The binding site on this Mycobacterium thioesterase domain-containing protein mixes nonpolar side chains with arginine, lysine and exposed backbone. An antibody Fv must cover the greasy patches while leaving charged and polar groups with partners or access to water. All structures and binding effects here are computed estimates, and none has been tested experimentally.

Target sequence: MNTALPPQLSALNARFETGSRLDKFLKVSFSPGPERFTAFMALSGGSVAEMLDQTATHCGTLVTGKGLPTLTMTVNYLRAGTGSSFIATTRMLSLTRTSALLRAELADEQGRAIASASVAANLRDITRYL

Starting Fv: VH: QVQLVQSGAEVKKPGASVKVSCKGSGYSFTNNTMHWVRQAPGQRLEWIGEILILYRALRYNQKFKGRVTLTVDISASTAYMELSSLRSEDTAVYYCARSHIFSMIIDIWGQGTLVTVSS VL: DVVMTQSPLSLPVTPGEPASISCRSSQSFVDDYDDDLLNWYLQKPGQSPQLLIYGVSKRASGVPDRFSGSGSGTDFTLKISRVEAEDVGVYYCMQDDLEQNTFGQGTKVEIK

Modelled complex:
Amino acid sequence: MNTALPPQLSALNARFETGSRLDKFLKVSFSPGPERFTAFMALSGGSVAEMLDQTATHCGTLVTGKGLPTLTMTVNYLRAGTGSSFIATTRMLSLTRTSALLRAELADEQGRAIASASVAANLRDITRYL
Amino acid sequence: QVQLVQSGAEVKKPGASVKVSCKGSGYSFTNNTMHWVRQAPGQRLEWIGEILILYRALRYNQKFKGRVTLTVDISASTAYMELSSLRSEDTAVYYCARSHIFSMIIDIWGQGTLVTVSS
Amino acid sequence: DVVMTQSPLSLPVTPGEPASISCRSSQSFVDDYDDDLLNWYLQKPGQSPQLLIYGVSKRASGVPDRFSGSGSGTDFTLKISRVEAEDVGVYYCMQDDLEQNTFGQGTKVEIK
Repeated sequence: MNTALPPQLSALNARFETGSRLDKFLKVSFSPGPERFTAFMALSGGSVAEMLDQTATHCGTLVTGKGLPTLTMTVNYLRAGTGSSFIATTRMLSLTRTSALLRAELADEQGRAIASASVAANLRDITRYL
Repeated sequence: QVQLVQSGAEVKKPGASVKVSCKGSGYSFTNNTMHWVRQAPGQRLEWIGEILILYRALRYNQKFKGRVTLTVDISASTAYMELSSLRSEDTAVYYCARSHIFSMIIDIWGQGTLVTVSS
Repeated sequence: DVVMTQSPLSLPVTPGEPASISCRSSQSFVDDYDDDLLNWYLQKPGQSPQLLIYGVSKRASGVPDRFSGSGSGTDFTLKISRVEAEDVGVYYCMQDDLEQNTFGQGTKVEIK
């Protein structure tokens, strides 16, 4: 049991691989359970989107120390997600005092692209909720 | 109450290593960054580095890169700073200090650990 | 590398009088999100540092309202409207950038 992970990432059996505040990126691996796959043994589109969104929002928190409620996310689904493990990488493209734009990409264990997303988020100071 | 409690004073010879511990209590350890700061006698505060505990993400003051190792034991709510190849200039009080990952404000400091490096 | 320069380095004061401490950064942090990460710390004699002001102007919990912070860009100021005996110690500004945290030299405030 990975007791250090947020529940949404734990539910996807995630692991933080590398990240950098200075270089504004985050890499997360996922080994989701069978409930995340369709009858054709490919990741559901909703699970792909959640992996991309979670990786992007945590990249933003790593960089800024703020919460990143998602405003919009556009996902391009490029290839069926087959296999047992997947890697998401997010980089921050733009950052202002109130907003961030991030690019997230999901790949299979051979490095083949499954999906990419453009994620626009607000920056929220959430220290009063902690 | 939020507390950071550090290990006791150490006396080391040049060339040795020292490992200082910092135990946090009264808060969510993994939702925080642990910073390490030192103060040599009569000198300013000097930031050594940080570990963002949830992400295991590290930043170091370039002055110390290659000699400092920051680690955590999440189950023990304890952070560690190890400084190797000690020199007399490393004699200082070493502080741990925390910030919350959602504020980045260093707000709570440990009591300090005196490390003396002498022949 | 960023250098934080404090002025004055020594500040003898008479109790009840105001005090002002300047902090200047060698580089403006003109990154759109980082220009508010300037904090002030007080280290009383024999104690660990304690947070005084964060985000340029916000007082930490329990800090009296005689302390105020201001500034922007590269120039920041901490003011004490009426110095009390308990305010003695060394005051540090600190700025967080994406590479590292940098402290100023410190300003020693003492009763003359």

Binder residues are marked HC (heavy chain) or LC (light chain), and unmarked residues belong to the target. Numbering is sequential along each chain.

## Trial 1: HC Y55->I

HC Y55, in CDR-H2, lies against target F16, H58 and L62 and hydrogen-bonds to H58. On this prediction, HC Y55->I would make binding much weaker. No reliable pose emerges, but isoleucine plausibly lacks the reach and hydrogen bonding this patch requires.

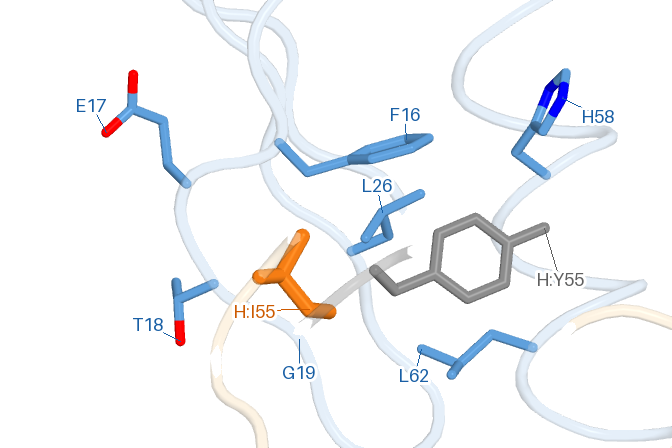
HC Y55->I near F16, H58 and L62, with the old side chain gray, the new one orange and target residues blue. In every panel, a dashed line is a polar contact in that particular model; the text follows the consensus of the predictions, so the two can differ.

## Trial 2: HC F102->E

HC F102, in CDR-H3, contacts T61, K66, I126 and L130. In our computational screen, HC F102->E is predicted to weaken binding greatly. The complex cannot be modeled with confidence. Burying a carboxylate beside I126 may cost more than nearby K66 can repay.

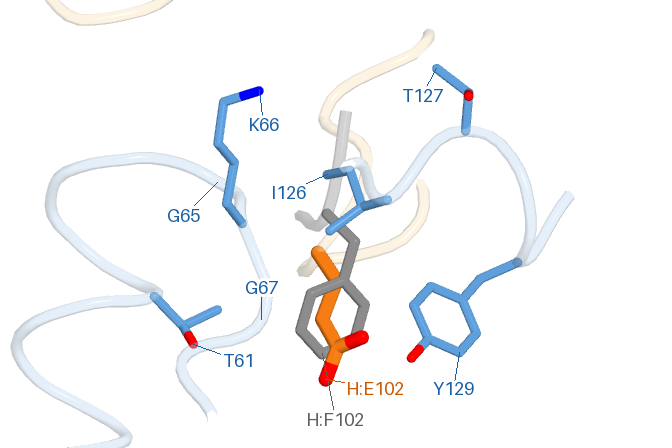
HC F102->E beside target T61, K66 and I126.

## Trial 3: HC L52->F/HC F102->R/LC L98->Q/LC E99->D

HC L52 rests on R21, and HC F102 occupies the patch around I126. In CDR-L3, LC L98 grazes R21, L22 and V63, while LC E99 contacts L22. With these replacements on the binder, predicted binding is about level with the working design, which remains the starting Fv.

HC F52 adds L62, HC R102 contacts G65 and I126, and both new LC residues stay near L22. Arginine's long stem may preserve some nonpolar packing, although gains and losses could be cancelling.

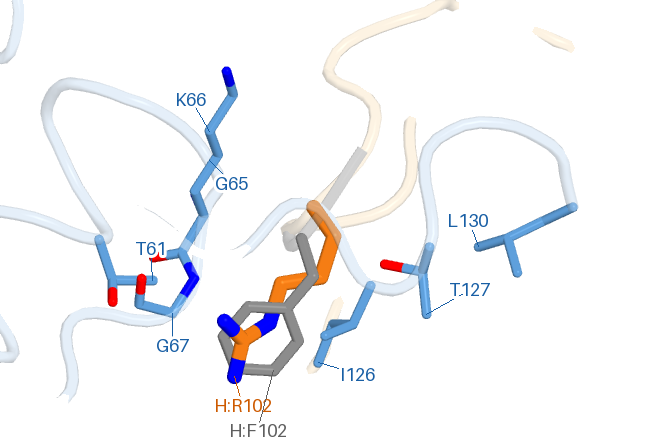
HC F102->R with target G65, K66 and I126.

## Trial 4: HC Y55->N

This replacement puts a small amide where the tyrosine meets F16, H58 and L62. If HC Y55->N is made, binding is expected to be far poorer. Again there is no dependable pose. Since both nonpolar isoleucine and polar asparagine fare badly, the site probably favors a large ring that also positions a hydrogen-bonding group.

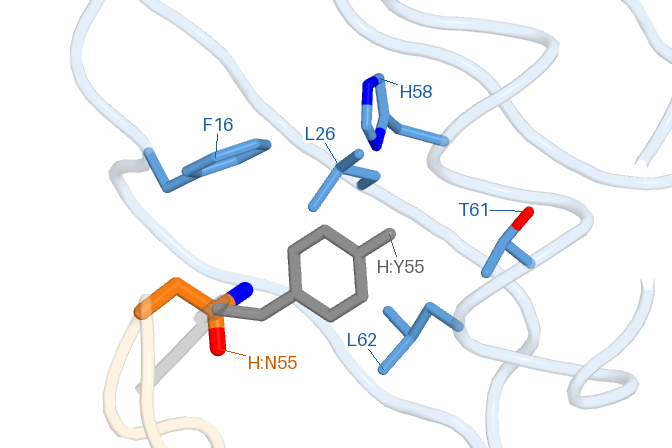
HC Y55->N laid onto the earlier design's pose, near target F16, H58 and L62.

## Trial 5: HC T30->I/HC F102->L/LC D96->N/LC D97->T

HC T30, in CDR-H1, touches A4, and HC F102 meets T61, K66, I126 and L130. In CDR-L3, LC D96 forms a salt bridge with R21, whereas LC D97 has no persistent contact. After these replacements, the predicted affinity is higher, and the variant becomes the working design.

HC L102 retains T61 and I126, HC I30 skims N2 and A4, LC N96 only brushes R21, and LC T97 stays unengaged. These sparser contacts do not explain the gain, and no single replacement can be credited.

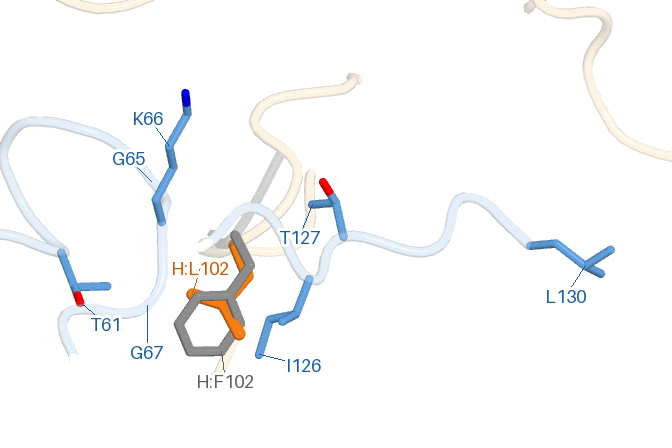
HC F102->L beside target T61 and I126.

## Trial 6: LC A60->Y

LC A60, in CDR-L2, makes no lasting contact with the target. On this prediction, LC A60->Y would make binding essentially no different. The tyrosine just reaches L130, and LC D32 picks up T96. The position seems too peripheral to matter, and alanine stays.

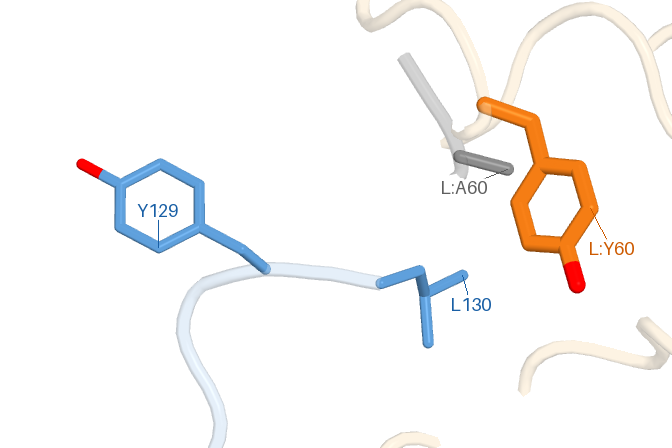
LC A60->Y near target Y129 and L130.

## Trial 7: HC S103->G

HC S103, in CDR-H3, sits against T127. In our computational screen, HC S103->G is predicted to strengthen binding greatly, and it is carried forward.

The glycine backbone hydrogen-bonds to that of G65, and the HC L102 backbone pairs with that of R128. HC H100 also gains contact with R128, and HC V2 with L130. Removing the side chain probably lets the loop approach more closely or adopt a shape that serine disfavors.

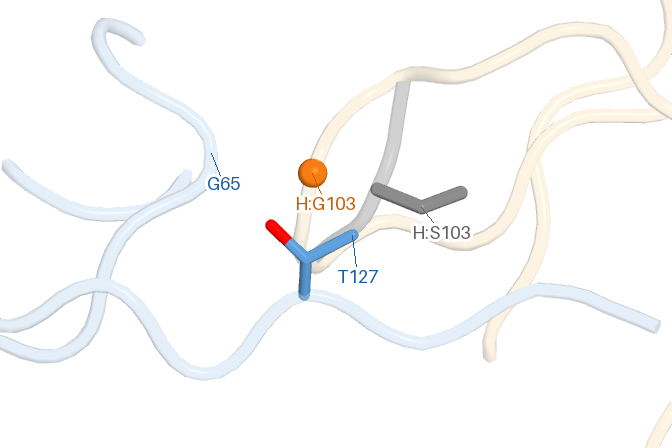
HC S103->G with target G65 and T127.

## Trial 8: HC M104->R

The neighboring HC M104 lies against R21, T64 and G65. With HC M104->R on the binder, predicted binding falls below that of the working design, so methionine stays.

The arginine hydrogen-bonds to the backbone of V63 and T64, and LC Y33 gains hydrogen bonds too. However, a positive charge now sits beside R21, and HC I108 loses L130. Repulsion likely outweighs the added bonds.

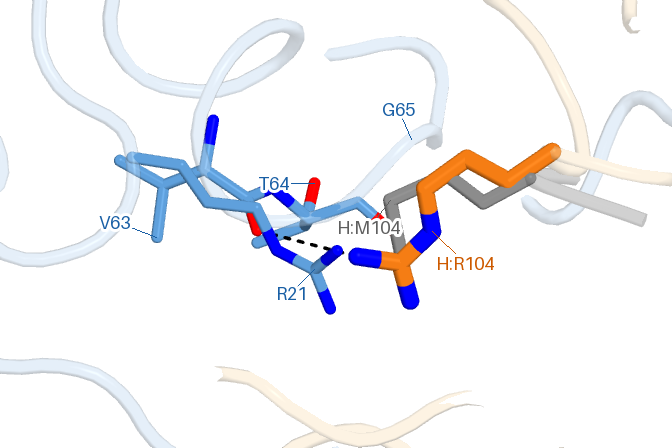
HC M104->R among target R21, V63, T64 and G65.

## Trial 9: HC L102->I

HC L102 now contacts K66, I126 and R128, with a backbone hydrogen bond to R128. If HC L102->I is made, binding is expected to be comparable. The isoleucine keeps I126 and reaches L130, while the R128 bond disappears and neighboring contacts shift. Either isomer appears to cover I126 adequately, and leucine is retained.

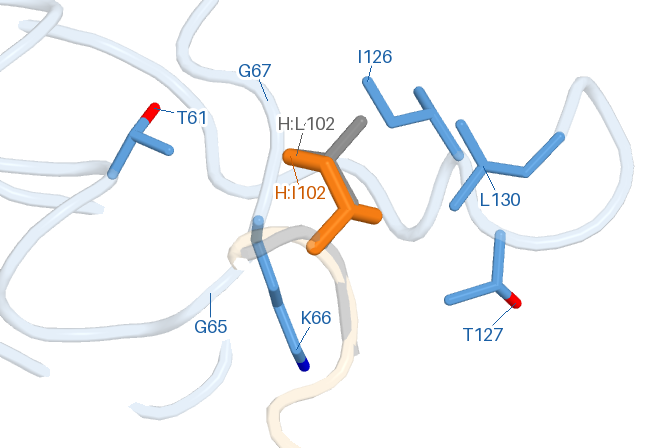
HC L102->I near target K66, I126 and L130.

## Trial 10: HC M104->F

An aromatic ring replaces the methionine that touches R21, T64 and G65. After HC M104->F, the computed affinity is about the same, and the working design is unchanged.

Phenylalanine keeps those partners and adds V63. Elsewhere, HC I105 gains Y129, and LC T97 loses a backbone hydrogen bond to R21. Taken with the arginine result, this suggests that the position tolerates bulk better than positive charge.

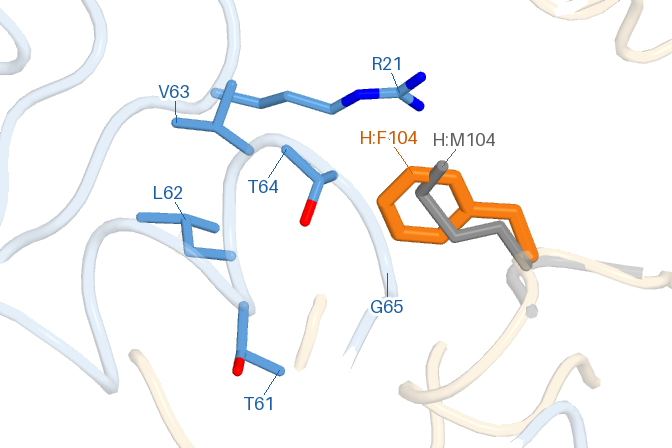
HC M104->F beside target R21, V63, T64 and G65.

## Trial 11: HC S28->P/HC G103->D/HC I105->V/LC Y54->W

HC S28, in CDR-H1, grazes N2, and HC G103 bonds to the G65 backbone. HC I105 contacts T127, and the framework residue LC Y54 contacts Y129. On this prediction, the combined replacements would make binding much weaker, and none is kept.

HC P28 still grazes N2, but HC V105 and LC W54 disengage. The backbone bonds to G65 and R128 vanish, and HC R98 comes near the like-charged R128. HC D103 plausibly undoes the close approach that glycine allows, although this trial does not isolate it.

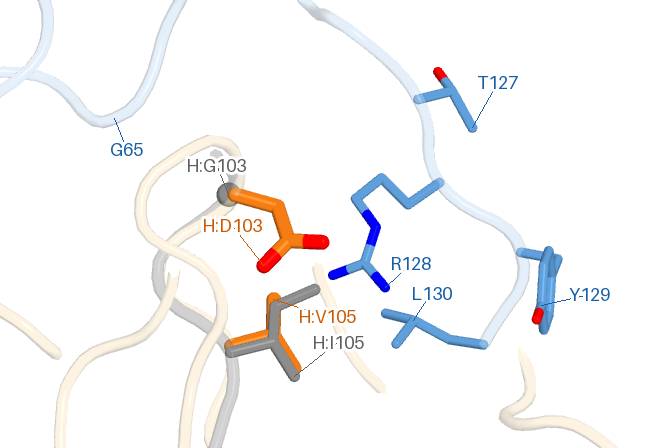
HC G103->D/HC I105->V with target G65, T127 and R128.

## Trial 12: HC D107->L

HC D107, in CDR-H3, touches Y129 and hydrogen-bonds to the L130 backbone. In our computational screen, HC D107->L is predicted to leave binding roughly unchanged. Leucine keeps Y129 but loses the bond, while HC R98 and LC Y54 gain hydrogen bonds to Y129. These and other shifts seem to balance, and aspartate stays.

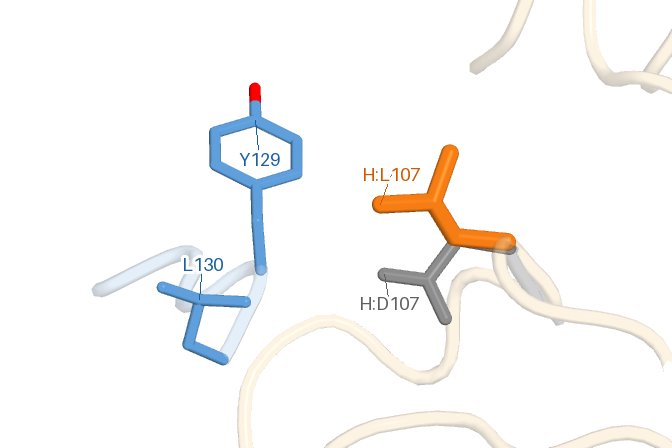
HC D107->L next to target Y129 and L130.

## Trial 13: HC L52->N

In the working design, HC L52 of CDR-H2 rests on target L62. With HC L52->N on the binder, predicted binding rises, and the replacement is adopted.

Asparagine itself scarcely reaches L62, but HC A57 now packs there and HC Y55 gains T61. Some contacts with R128 and L130 are lost. Because the larger phenylalanine brings no gain in the combination of trial 3, a smaller residue may help by letting its neighbors settle against the target helix.

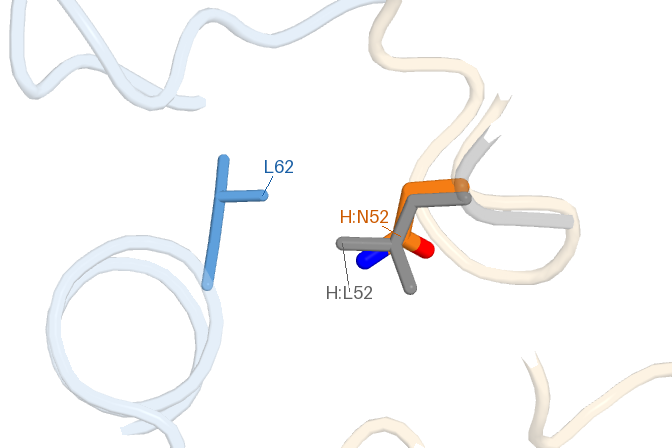
HC L52->N beside target L62.

## Trial 14: LC T97->Y

LC T97 makes only glancing contact with R21. If LC T97->Y is made, binding is predicted to be comparable. Tyrosine engages R21 no more closely, suggesting that the added ring finds nothing to cover. Threonine is retained.

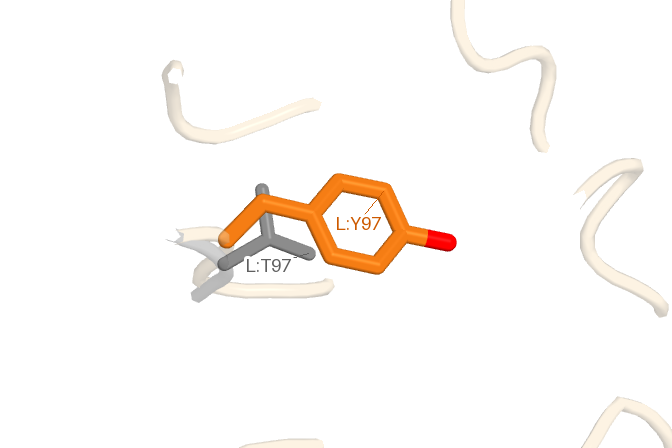
LC T97->Y, with no target residue close enough to be drawn.

## Trial 15: HC A57->Y

HC A57, in CDR-H2, fits against G19 and L62. After HC A57->Y, the modeled affinity is lower, so alanine stays.

Tyrosine adds contacts with S20 and R21, including a hydrogen bond to the R21 backbone, but HC Y55 loses T61. The larger ring may wedge the loop out of its better position despite touching more of the target.

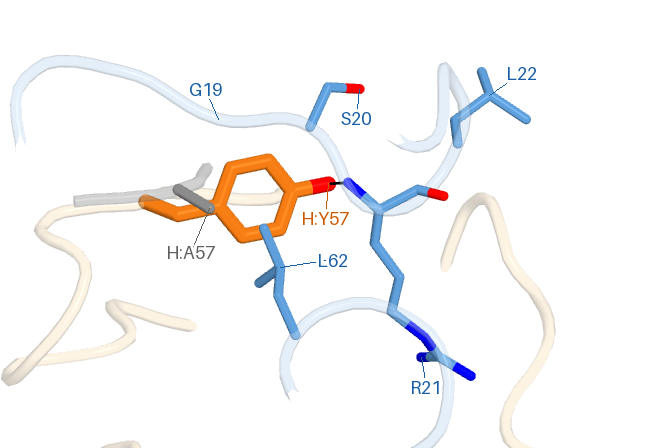
HC A57->Y among target G19, S20, R21 and L62.

## What the predictions favor

The best design is that of trial 13, which is predicted to bind far better than the starting Fv. It carries HC T30->I/HC L52->N/HC F102->L/HC S103->G/LC D96->N/LC D97->T.

Final Fv: VH: QVQLVQSGAEVKKPGASVKVSCKGSGYSFINNTMHWVRQAPGQRLEWIGEINILYRALRYNQKFKGRVTLTVDISASTAYMELSSLRSEDTAVYYCARSHILGMIIDIWGQGTLVTVSS VL: DVVMTQSPLSLPVTPGEPASISCRSSQSFVDDYDDDLLNWYLQKPGQSPQLLIYGVSKRASGVPDRFSGSGSGTDFTLKISRVEAEDVGVYYCMQNTLEQNTFGQGTKVEIK

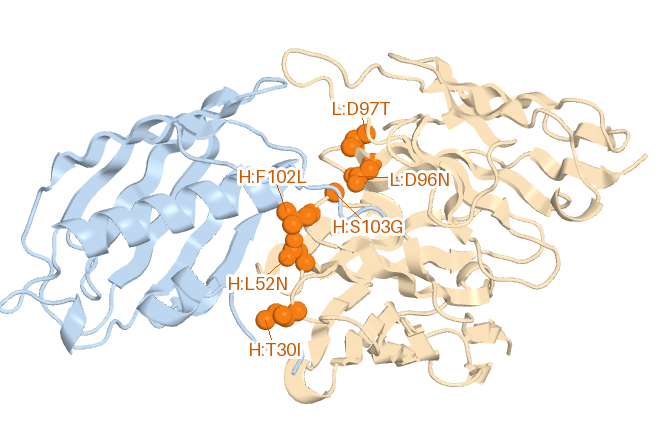
The final complex, with the target pale blue, the binder pale orange and side chains that differ from the start shown as orange spheres.

The confidently modeled interface centers on CDR-H2 and CDR-H3. Around them, CDR-H1 holds N2 and T3, LC Y33 covers T64, L95 and T96, LC D35 pairs with K66, and LC N96 hydrogen-bonds to R21, although no trial isolates these contributions.

In CDR-H2, the predictions favor tyrosine at HC 55 against F16, H58 and L62, flanked by compact residues: asparagine at HC 52 and alanine at HC 57. In CDR-H3, they favor glycine at HC 103 for backbone pairing with G65, leucine or isoleucine at HC 102 over I126, and methionine or phenylalanine at HC 104 beside R21. They argue against shrinking HC 55, enlarging HC 57, placing positive charge at HC 104, and placing an acid at HC 102 or, less certainly, HC 103. Overall, they favor side chains that let these loops sit close to the target over ones that merely add contacts.